Scientist: The target is the archaeal UPF0235 protein AYK25_04275, with this sequence: MTSFTEAIKESKEGALLYLIVAPRSSQTVFPYKFNQWRKSIEIKVASAAKDNKANTEMIETLARFFQLSSNDVIIVNGEKSKEKIVCLRKVSKEIVIEKLKRFIHE

The starting minibinder is: DEELKELLYEYYYYMRRVMMYVRMAEYHEAKKKAAAKAQGEDPDDDWEQDDEDERLLNLQDENYQKAMKALDRMKEILAAL

This is the structural model for those sequences.
């Protein structure tokens, strides 16, 4: 069985988070669910993908959830893709797992 | 072992369905990118998710979970030997 922790990797600067982003949703939801096939956590944002709006909302949503500055949430891959890898600076993989554990039902 | 053969069939049955929905999603994305290019737009800037994208993503994951359930059951049987 694939665990949601597979969406989270340790990195030198913090933690990497593997995401699937759904823009233009009726409401913003993070985390929405774990997708076992893609080994990624789904996030819904209300903003459109166009003009960097969905990316901006995603960064702000993640920053609020993990109690980070928006400057510490960096898209490292997939800026023009629904499948993204985001670096959460100054936070360990273990802390990311702990915060997500309460919200993801496998 | 008949149970193992049945589980192996289930595993491949559901994995074939996963791959079918992956190909359908690739086709859907290719159509959207071709339409954007035909309109003089950058196809890489339009990663909007429509209802079909969401449906196909869910179908991929749902069938994958069924394949993994069969695989997990096979592992349990083999571990008991």
């Amino acid at each position: 069985m694939t665990s949601f922790t597979e969406a989270i990797k340790e990195s030198k600067e913090g933690a990497l988070l593997y995401l699937i982003v759904a823009p233009r949703s009726s409401q913003t939801v993070f985390p929405y669910k774990f997708n076992q096939w893609r080994k990624s956590i789904e996030i819904k944002v209300a903003s459109a993908a166009k003009d960097n709006k969905a990316n901006t909302e995603m960064i702000e949503t993640l920053a609020r959830f993990f109690q980070l500055s928006s400057n510490d949430v960096i898209i490292v891959n997939g800026e023009k893709s629904k499948e993204k890898i985001v670096c959460l600076r100054k936070v360990s993989k273990e802390i990311v797992i702990e915060k997500l554990k309460r919200f993801i039902h496998e | 072992d008949e149970e193992l053969k049945e589980l192996l069939y289930e595993y491949y049955y559901y994995m074939r369905r996963v791959m079918m929905y992956v190909r359908m999603a690739e086709y859907h994305e290719a159509k959207k990118k071709a339409a954007a290019k035909a309109q003089g737009e950058d196809p890489d800037d339009d990663w909007e998710q429509d209802d079909e994208d969401e449906r196909l993503l869910n179908l991929q994951d749902e069938n994958y979970q069924k394949a993994m359930k069969a695989l997990d059951r096979m592992k349990e049987i083999l571990a008991a030997l």

Colleague: All structures and binding outcomes here are computed predictions, with no experiments behind them.

Scientist: Binder Asp61, in helix 2, rests against target Asn35 and hydrogen-bonds to the backbone of Gln36 and Trp37. Tighter or looser binding after D61L?

Colleague: Far looser, by prediction, so the starting design remains the baseline. The variant has no reliable bound arrangement. Leucine is close to aspartate in size, but its side chain cannot hydrogen-bond, so it probably leaves those target backbone groups without a partner.

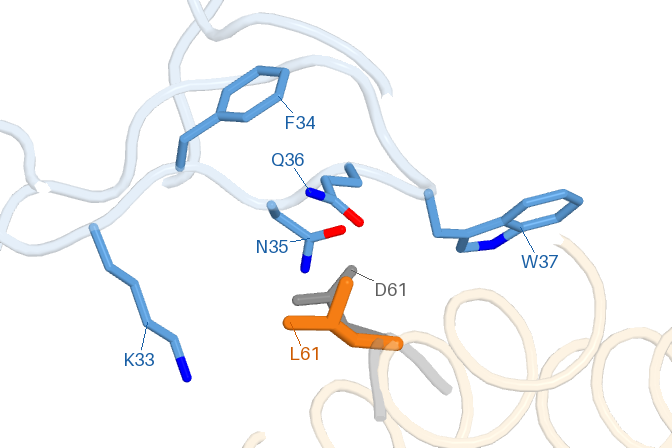
D61L is shown with target Lys33 through Trp37, with the old side chain gray, the new one orange and target residues blue, as in all close-ups. Each close-up shows one of several predicted models, with close polar atoms joined by dashes; the discussion ignores those that don't recur across predictions.

Scientist: Binder Leu57, also in helix 2, lies against target Ile20. How does binding shift, if at all, with L57V?

Colleague: Predicted binding shifts sharply downward, and the binder cannot be placed with confidence. Valine is still hydrophobic, but it may be too short to reach Ile20 on the target's strand. Its branching next to the backbone also suits a helix less well.

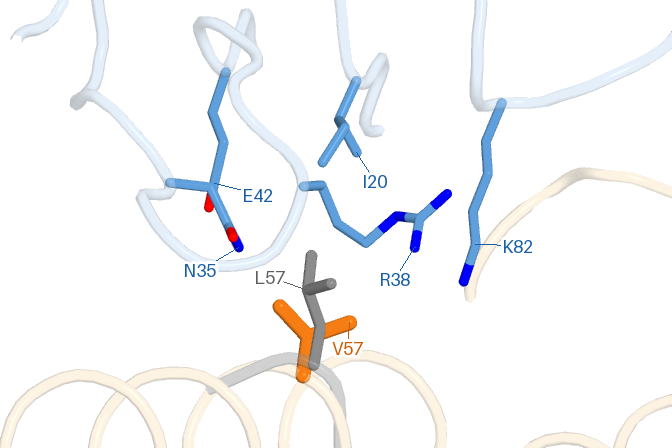
L57V is overlaid on the baseline's pose, with target Ile20, Asn35, Arg38, Glu42 and Lys82.

Scientist: Back to binder Asp61 and its contacts with target Asn35, Gln36 and Trp37. Would D61Q make a stronger or a weaker candidate?

Colleague: Much weaker, the prediction suggests. Glutamine keeps the same partners, so the local contacts don't explain the drop. Elsewhere, binder Gln49 gains contact with target Lys82, while binder Gln65 and Asp72 lose target Gln36 and Met1, respectively. Perhaps the longer side chain displaces the helix, or aspartate's charge matters, since leucine and glutamine both lack it.

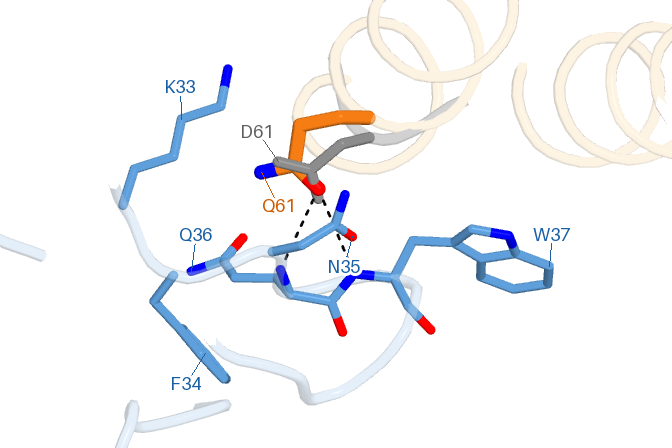
D61Q is shown with target Lys33, Phe34, Asn35, Gln36 and Trp37.

Scientist: L57H replaces the binder leucine that touches target Ile20. Should I be worried or hopeful?

Colleague: Worried, as binding is predicted to worsen greatly. No dependable complex emerges. Histidine is flatter and more polar than leucine, and together with the valine result, this suggests the site needs both leucine's reach and its hydrophobic character.

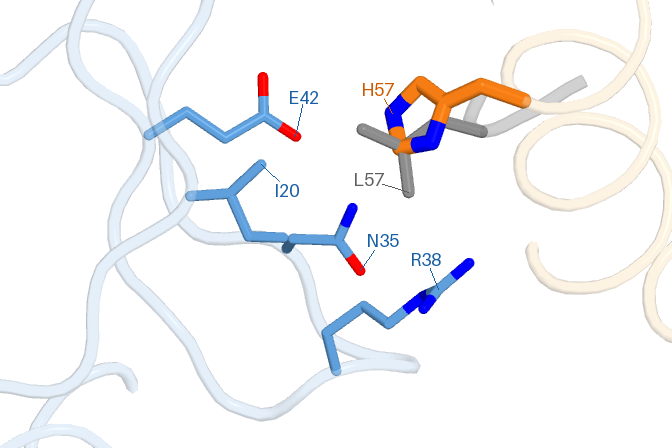
L57H is shown with target Ile20, Asn35, Arg38 and Glu42.

Scientist: Asp44, in the binder's loop, only grazes target Lys80. Tighter or looser after D44W?

Colleague: Much looser in the prediction, with no trustworthy placement on the target. Such a marginal contact hardly explains that. A bulky aromatic group might disturb the loop's shape, or removing a negative charge might weaken its attraction to this lysine-rich part of the target.

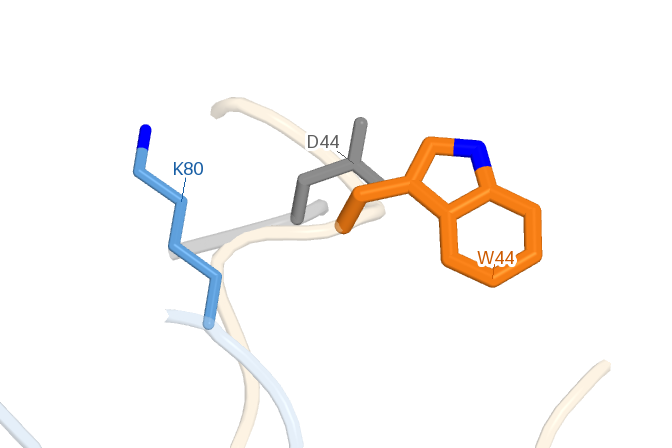
D44W is overlaid on the baseline's pose, with target Lys80.

Scientist: Binder Trp47, in the same loop, nestles among target Val21, Pro23, Ala49, Ala54, Lys80, Ser81, Lys82 and Lys84. Can you tell me how binding shifts with W47Y?

Colleague: It is predicted to shift a long way down. Tyrosine retains only target Ala49, Lys80 and Ser81, and neighbouring binder Glu48 loses its hold on target Ala48 and Ala49. The smaller ring probably cannot fill the pocket formed by those nonpolar residues and lysine stems, and the adjoining loop may loosen as a result.

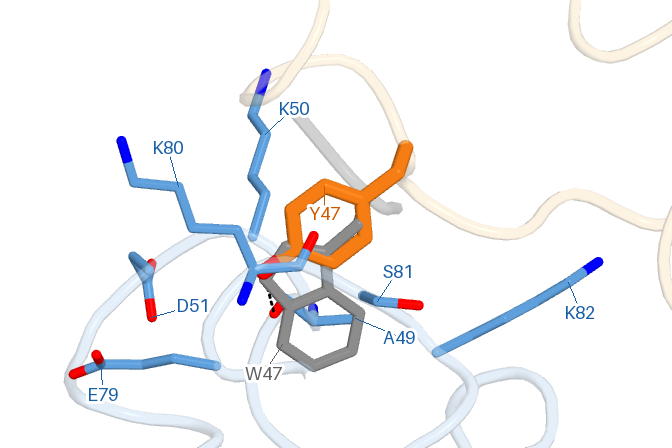
W47Y is shown with target residues including Ala49, Lys80, Ser81 and Lys82.

Scientist: W47D puts aspartate in place of that same pocket-filling tryptophan. A stronger or a weaker candidate?

Colleague: Far weaker, as modelled, and its position on the target is uncertain. The target's lysines might seem to invite an acid, but both mutations here suggest that a broad ring surface matters more than complementary charge.

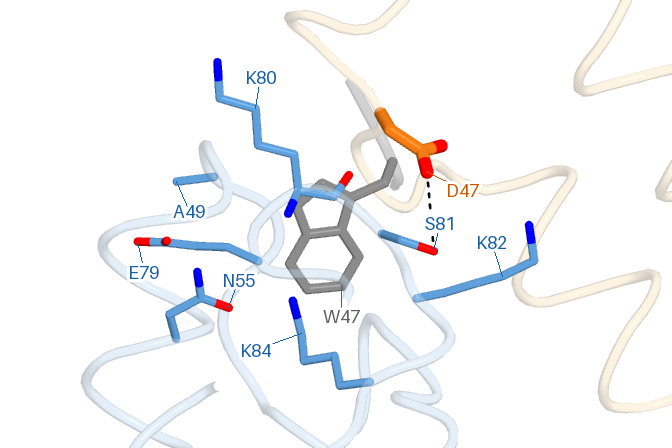
W47D is shown with target residues including Ala49, Asn55, Lys80, Lys82 and Lys84.

Scientist: Binder Tyr64, in helix 2, leans on target Gln36 and Trp37. Is Y64L cause for hope or concern?

Colleague: Concern, because predicted binding falls steeply. There is no convincing bound structure to inspect. Leucine suits a helix, but it probably cannot replace the flat aromatic face that tyrosine offers this target loop.

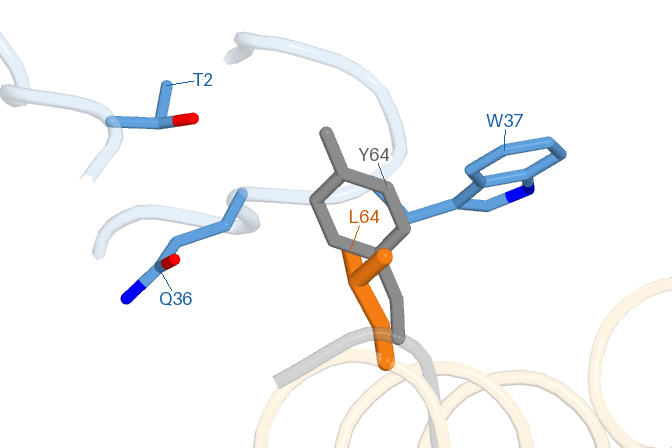
Y64L is overlaid on the baseline's pose, with target Thr2, Gln36 and Trp37.

Scientist: Gln49, in the binder's loop, touches target Ala22. Tighter or looser after Q49S?

Colleague: Tighter, by prediction, so Q49S joins the baseline. Serine touches the same alanine, which leaves the gain unexplained by contacts. A small polar side chain may simply fit this stretch of loop more easily.

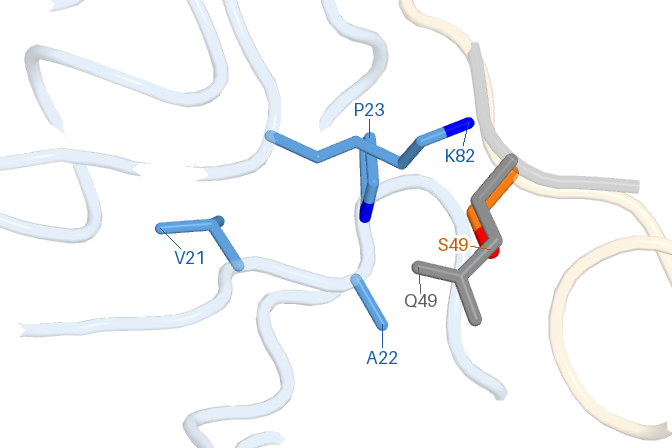
Q49S is shown with target Val21, Ala22, Pro23 and Lys82.

Scientist: With binder Ser49 now against target Ala22, how does binding shift, if at all, with S49I?

Colleague: It doesn't shift appreciably in the prediction, and serine stays. Isoleucine reaches target Pro23 and Lys82 as well as Ala22, and binder Lys32 no longer sits near the like-charged Lys82. However, binder Asp53 loses its salt bridge to that lysine, and binder Glu48 loses contact with target Ala48. The gains and losses may cancel.

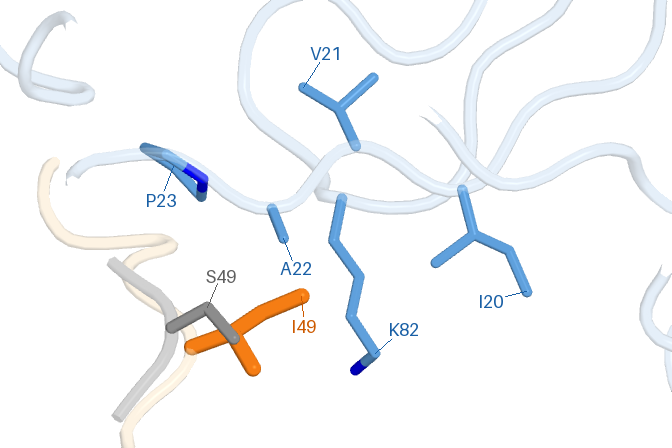
S49I is shown with target Ile20, Val21, Ala22, Pro23 and Lys82.

Scientist: Binder Gln60, in helix 2, lies against target Trp37 and hydrogen-bonds to it. Would Q60E be stronger or weaker?

Colleague: Stronger, according to the prediction, and the baseline now carries Q49S and Q60E. Glutamate gives up the hydrogen bond but stays against Trp37 and forms a salt bridge with target Arg38. Binder Leu57 also meets that arginine, and binder Glu48 gains a backbone hydrogen bond to target Lys82, though binder Asp72 loses its bond to target Met1. The likely benefit is a complementary charge with almost no change in shape.

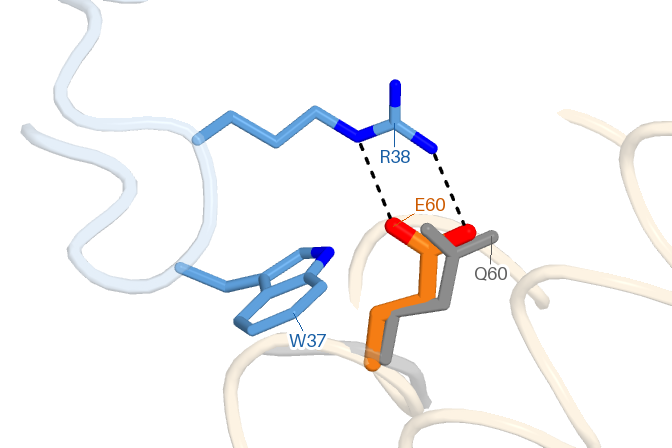
Q60E is shown with target Trp37 and Arg38.

Scientist: Y64V changes the binder tyrosine beside target Gln36 and Trp37. Should I be hopeful or worried?

Colleague: Worried, since binding is expected to be much poorer. The variant finds no well-defined place on the target. Like leucine, valine lacks the ring and its hydroxyl, which supports the idea that hydrophobicity alone is not enough here.

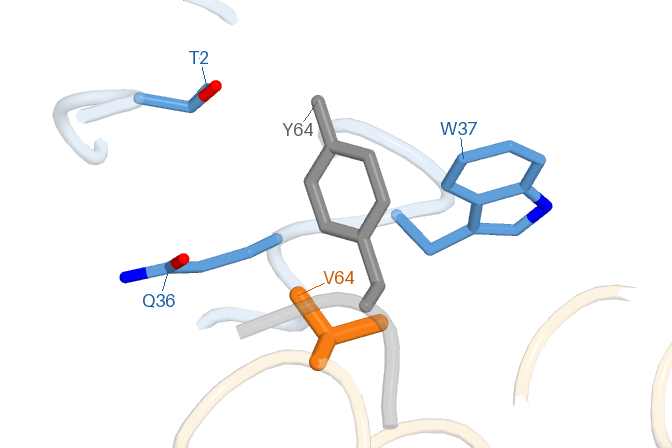
Y64V is shown with target Thr2, Gln36 and Trp37.

Scientist: Binder Asp53, in helix 2, forms a salt bridge with target Lys82. Tighter or looser after D53S?

Colleague: Looser, as computed, so aspartate stays. Serine hydrogen-bonds to Lys82, but a neutral partner probably holds the lysine less firmly. Binder Glu48 also loses its backbone bond to that lysine, and the salt bridge from binder Glu54 to target Lys44 disappears.

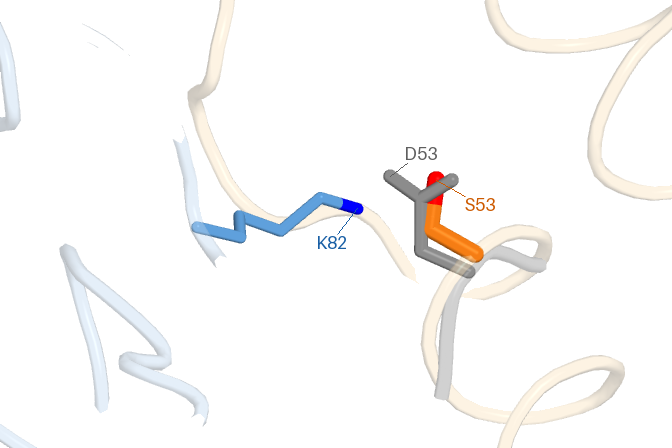
D53S is shown with target Lys82.

Scientist: Glu48, in the binder's loop, touches target Arg24, Ala48 and Ala49 and forms a salt bridge with the arginine. It also hydrogen-bonds to the backbone of target Ala49 and Lys50, while its own backbone bonds to target Lys82. How does binding shift with E48D?

Colleague: Predicted binding shifts upward, and E48D enters the baseline. Aspartate gives up the packing against Ala49 and the bond to Lys50 but keeps the rest. Binder Trp47 gains contact with target Asn55 and a backbone hydrogen bond to target Lys82, while binder Leu57 leaves target Arg38. The shorter acid may draw the loop in and seat the tryptophan better.

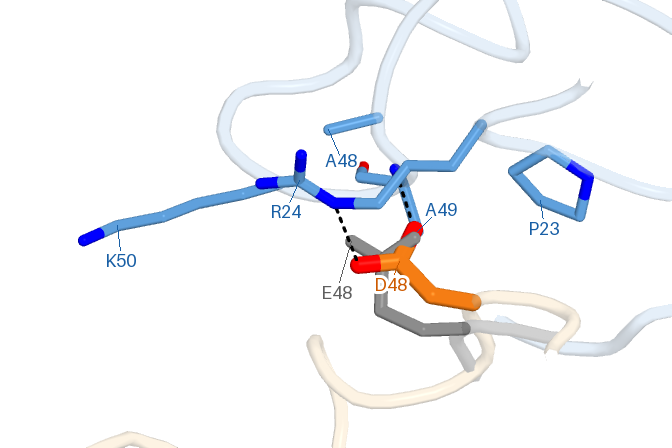
E48D is shown with target Pro23, Arg24, Ala48, Ala49 and Lys50.

Scientist: Binder Glu6, in helix 1, has no lasting contact with the target. Would E6R be stronger or weaker?

Colleague: Neither; it is predicted to be about equivalent, so the baseline is unchanged. Arginine makes no consistent contact either, and the position is probably too far from the interface for the charge reversal to matter.

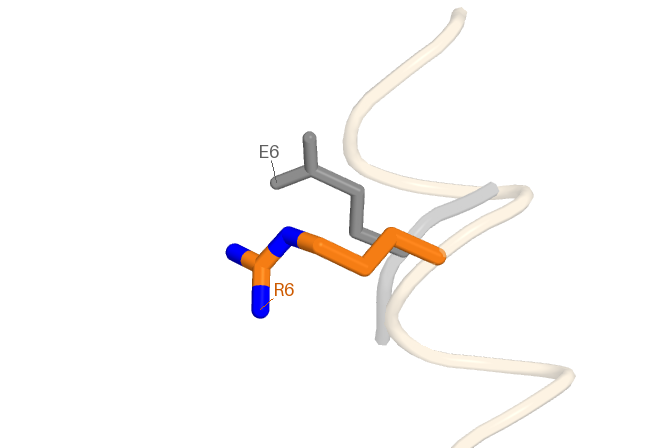
E6R is shown with no target residue near enough to draw.

Scientist: Binder Glu60 rests on target Trp37 and pairs with target Arg38. Is E60W cause for hope or concern?

Colleague: Concern, as binding is predicted to deteriorate badly, and glutamate stays. The bound arrangement becomes unreliable. Tryptophan cannot form the salt bridge, but the original glutamine binds in the model without it, so the ring's bulk is probably part of the problem.

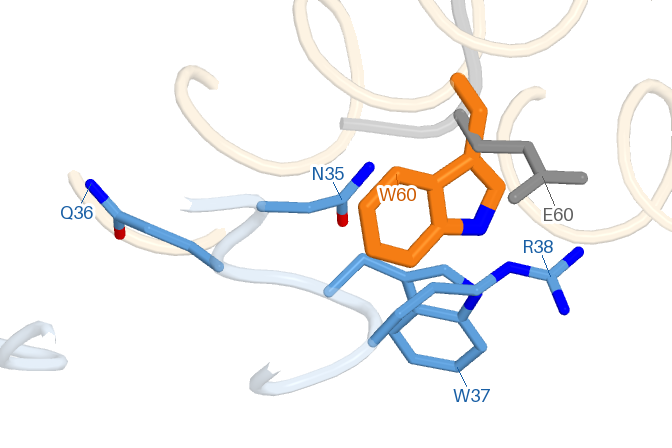
E60W is overlaid on the baseline's pose, with target Asn35, Gln36, Trp37 and Arg38.

Scientist: Which design comes out best overall?

Colleague: The one carrying E48D, Q49S and Q60E. It is predicted to bind far better than the starting design, and its interface is modelled with confidence.

Its sequence is: DEELKELLYEYYYYMRRVMMYVRMAEYHEAKKKAAAKAQGEDPDDDWDSDDEDERLLNLEDENYQKAMKALDRMKEILAAL

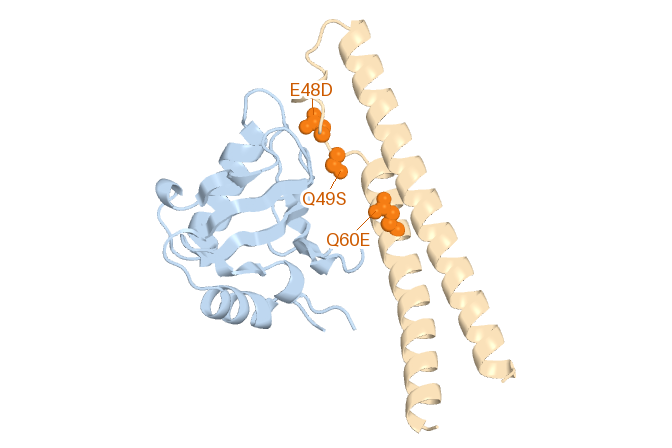
The whole final complex is shown with the target pale blue, the binder pale orange and the side chains that differ from the start as orange spheres.

Scientist: So what does this target want from a binder?

Colleague: The predictions favor a tryptophan at binder position 47, filling the pocket between target Val21, Pro23, Ala49 and the stretch from Lys80 to Lys84. Beside it, they favor a short acid at 48 for target Arg24. At 49, serine does better than glutamine, and isoleucine does about as well as serine.

Along binder helix 2, they favor leucine at 57 against target Ile20, glutamate at 60 for target Arg38, aspartate at 61 for the backbone of target Gln36 and Trp37, and tyrosine at 64 against those same residues. In the final model, binder Met15, Val18, Met19 and Val22 also cover target Trp37 from helix 1, though no variant tests them.

Acids suit the target's lysines too, with binder Glu29 and Asp53 pairing with target Lys82, binder Asp45 with target Lys80, and binder Glu54 with target Lys44. The predictions argue against replacing binder Asp53 with serine, shrinking Trp47, trading Tyr64 for an aliphatic residue, making Leu57 shorter or polar, neutralizing Asp61, or putting tryptophan at 44 or 60. They favor keeping the anchors and making modest changes of length and charge around them.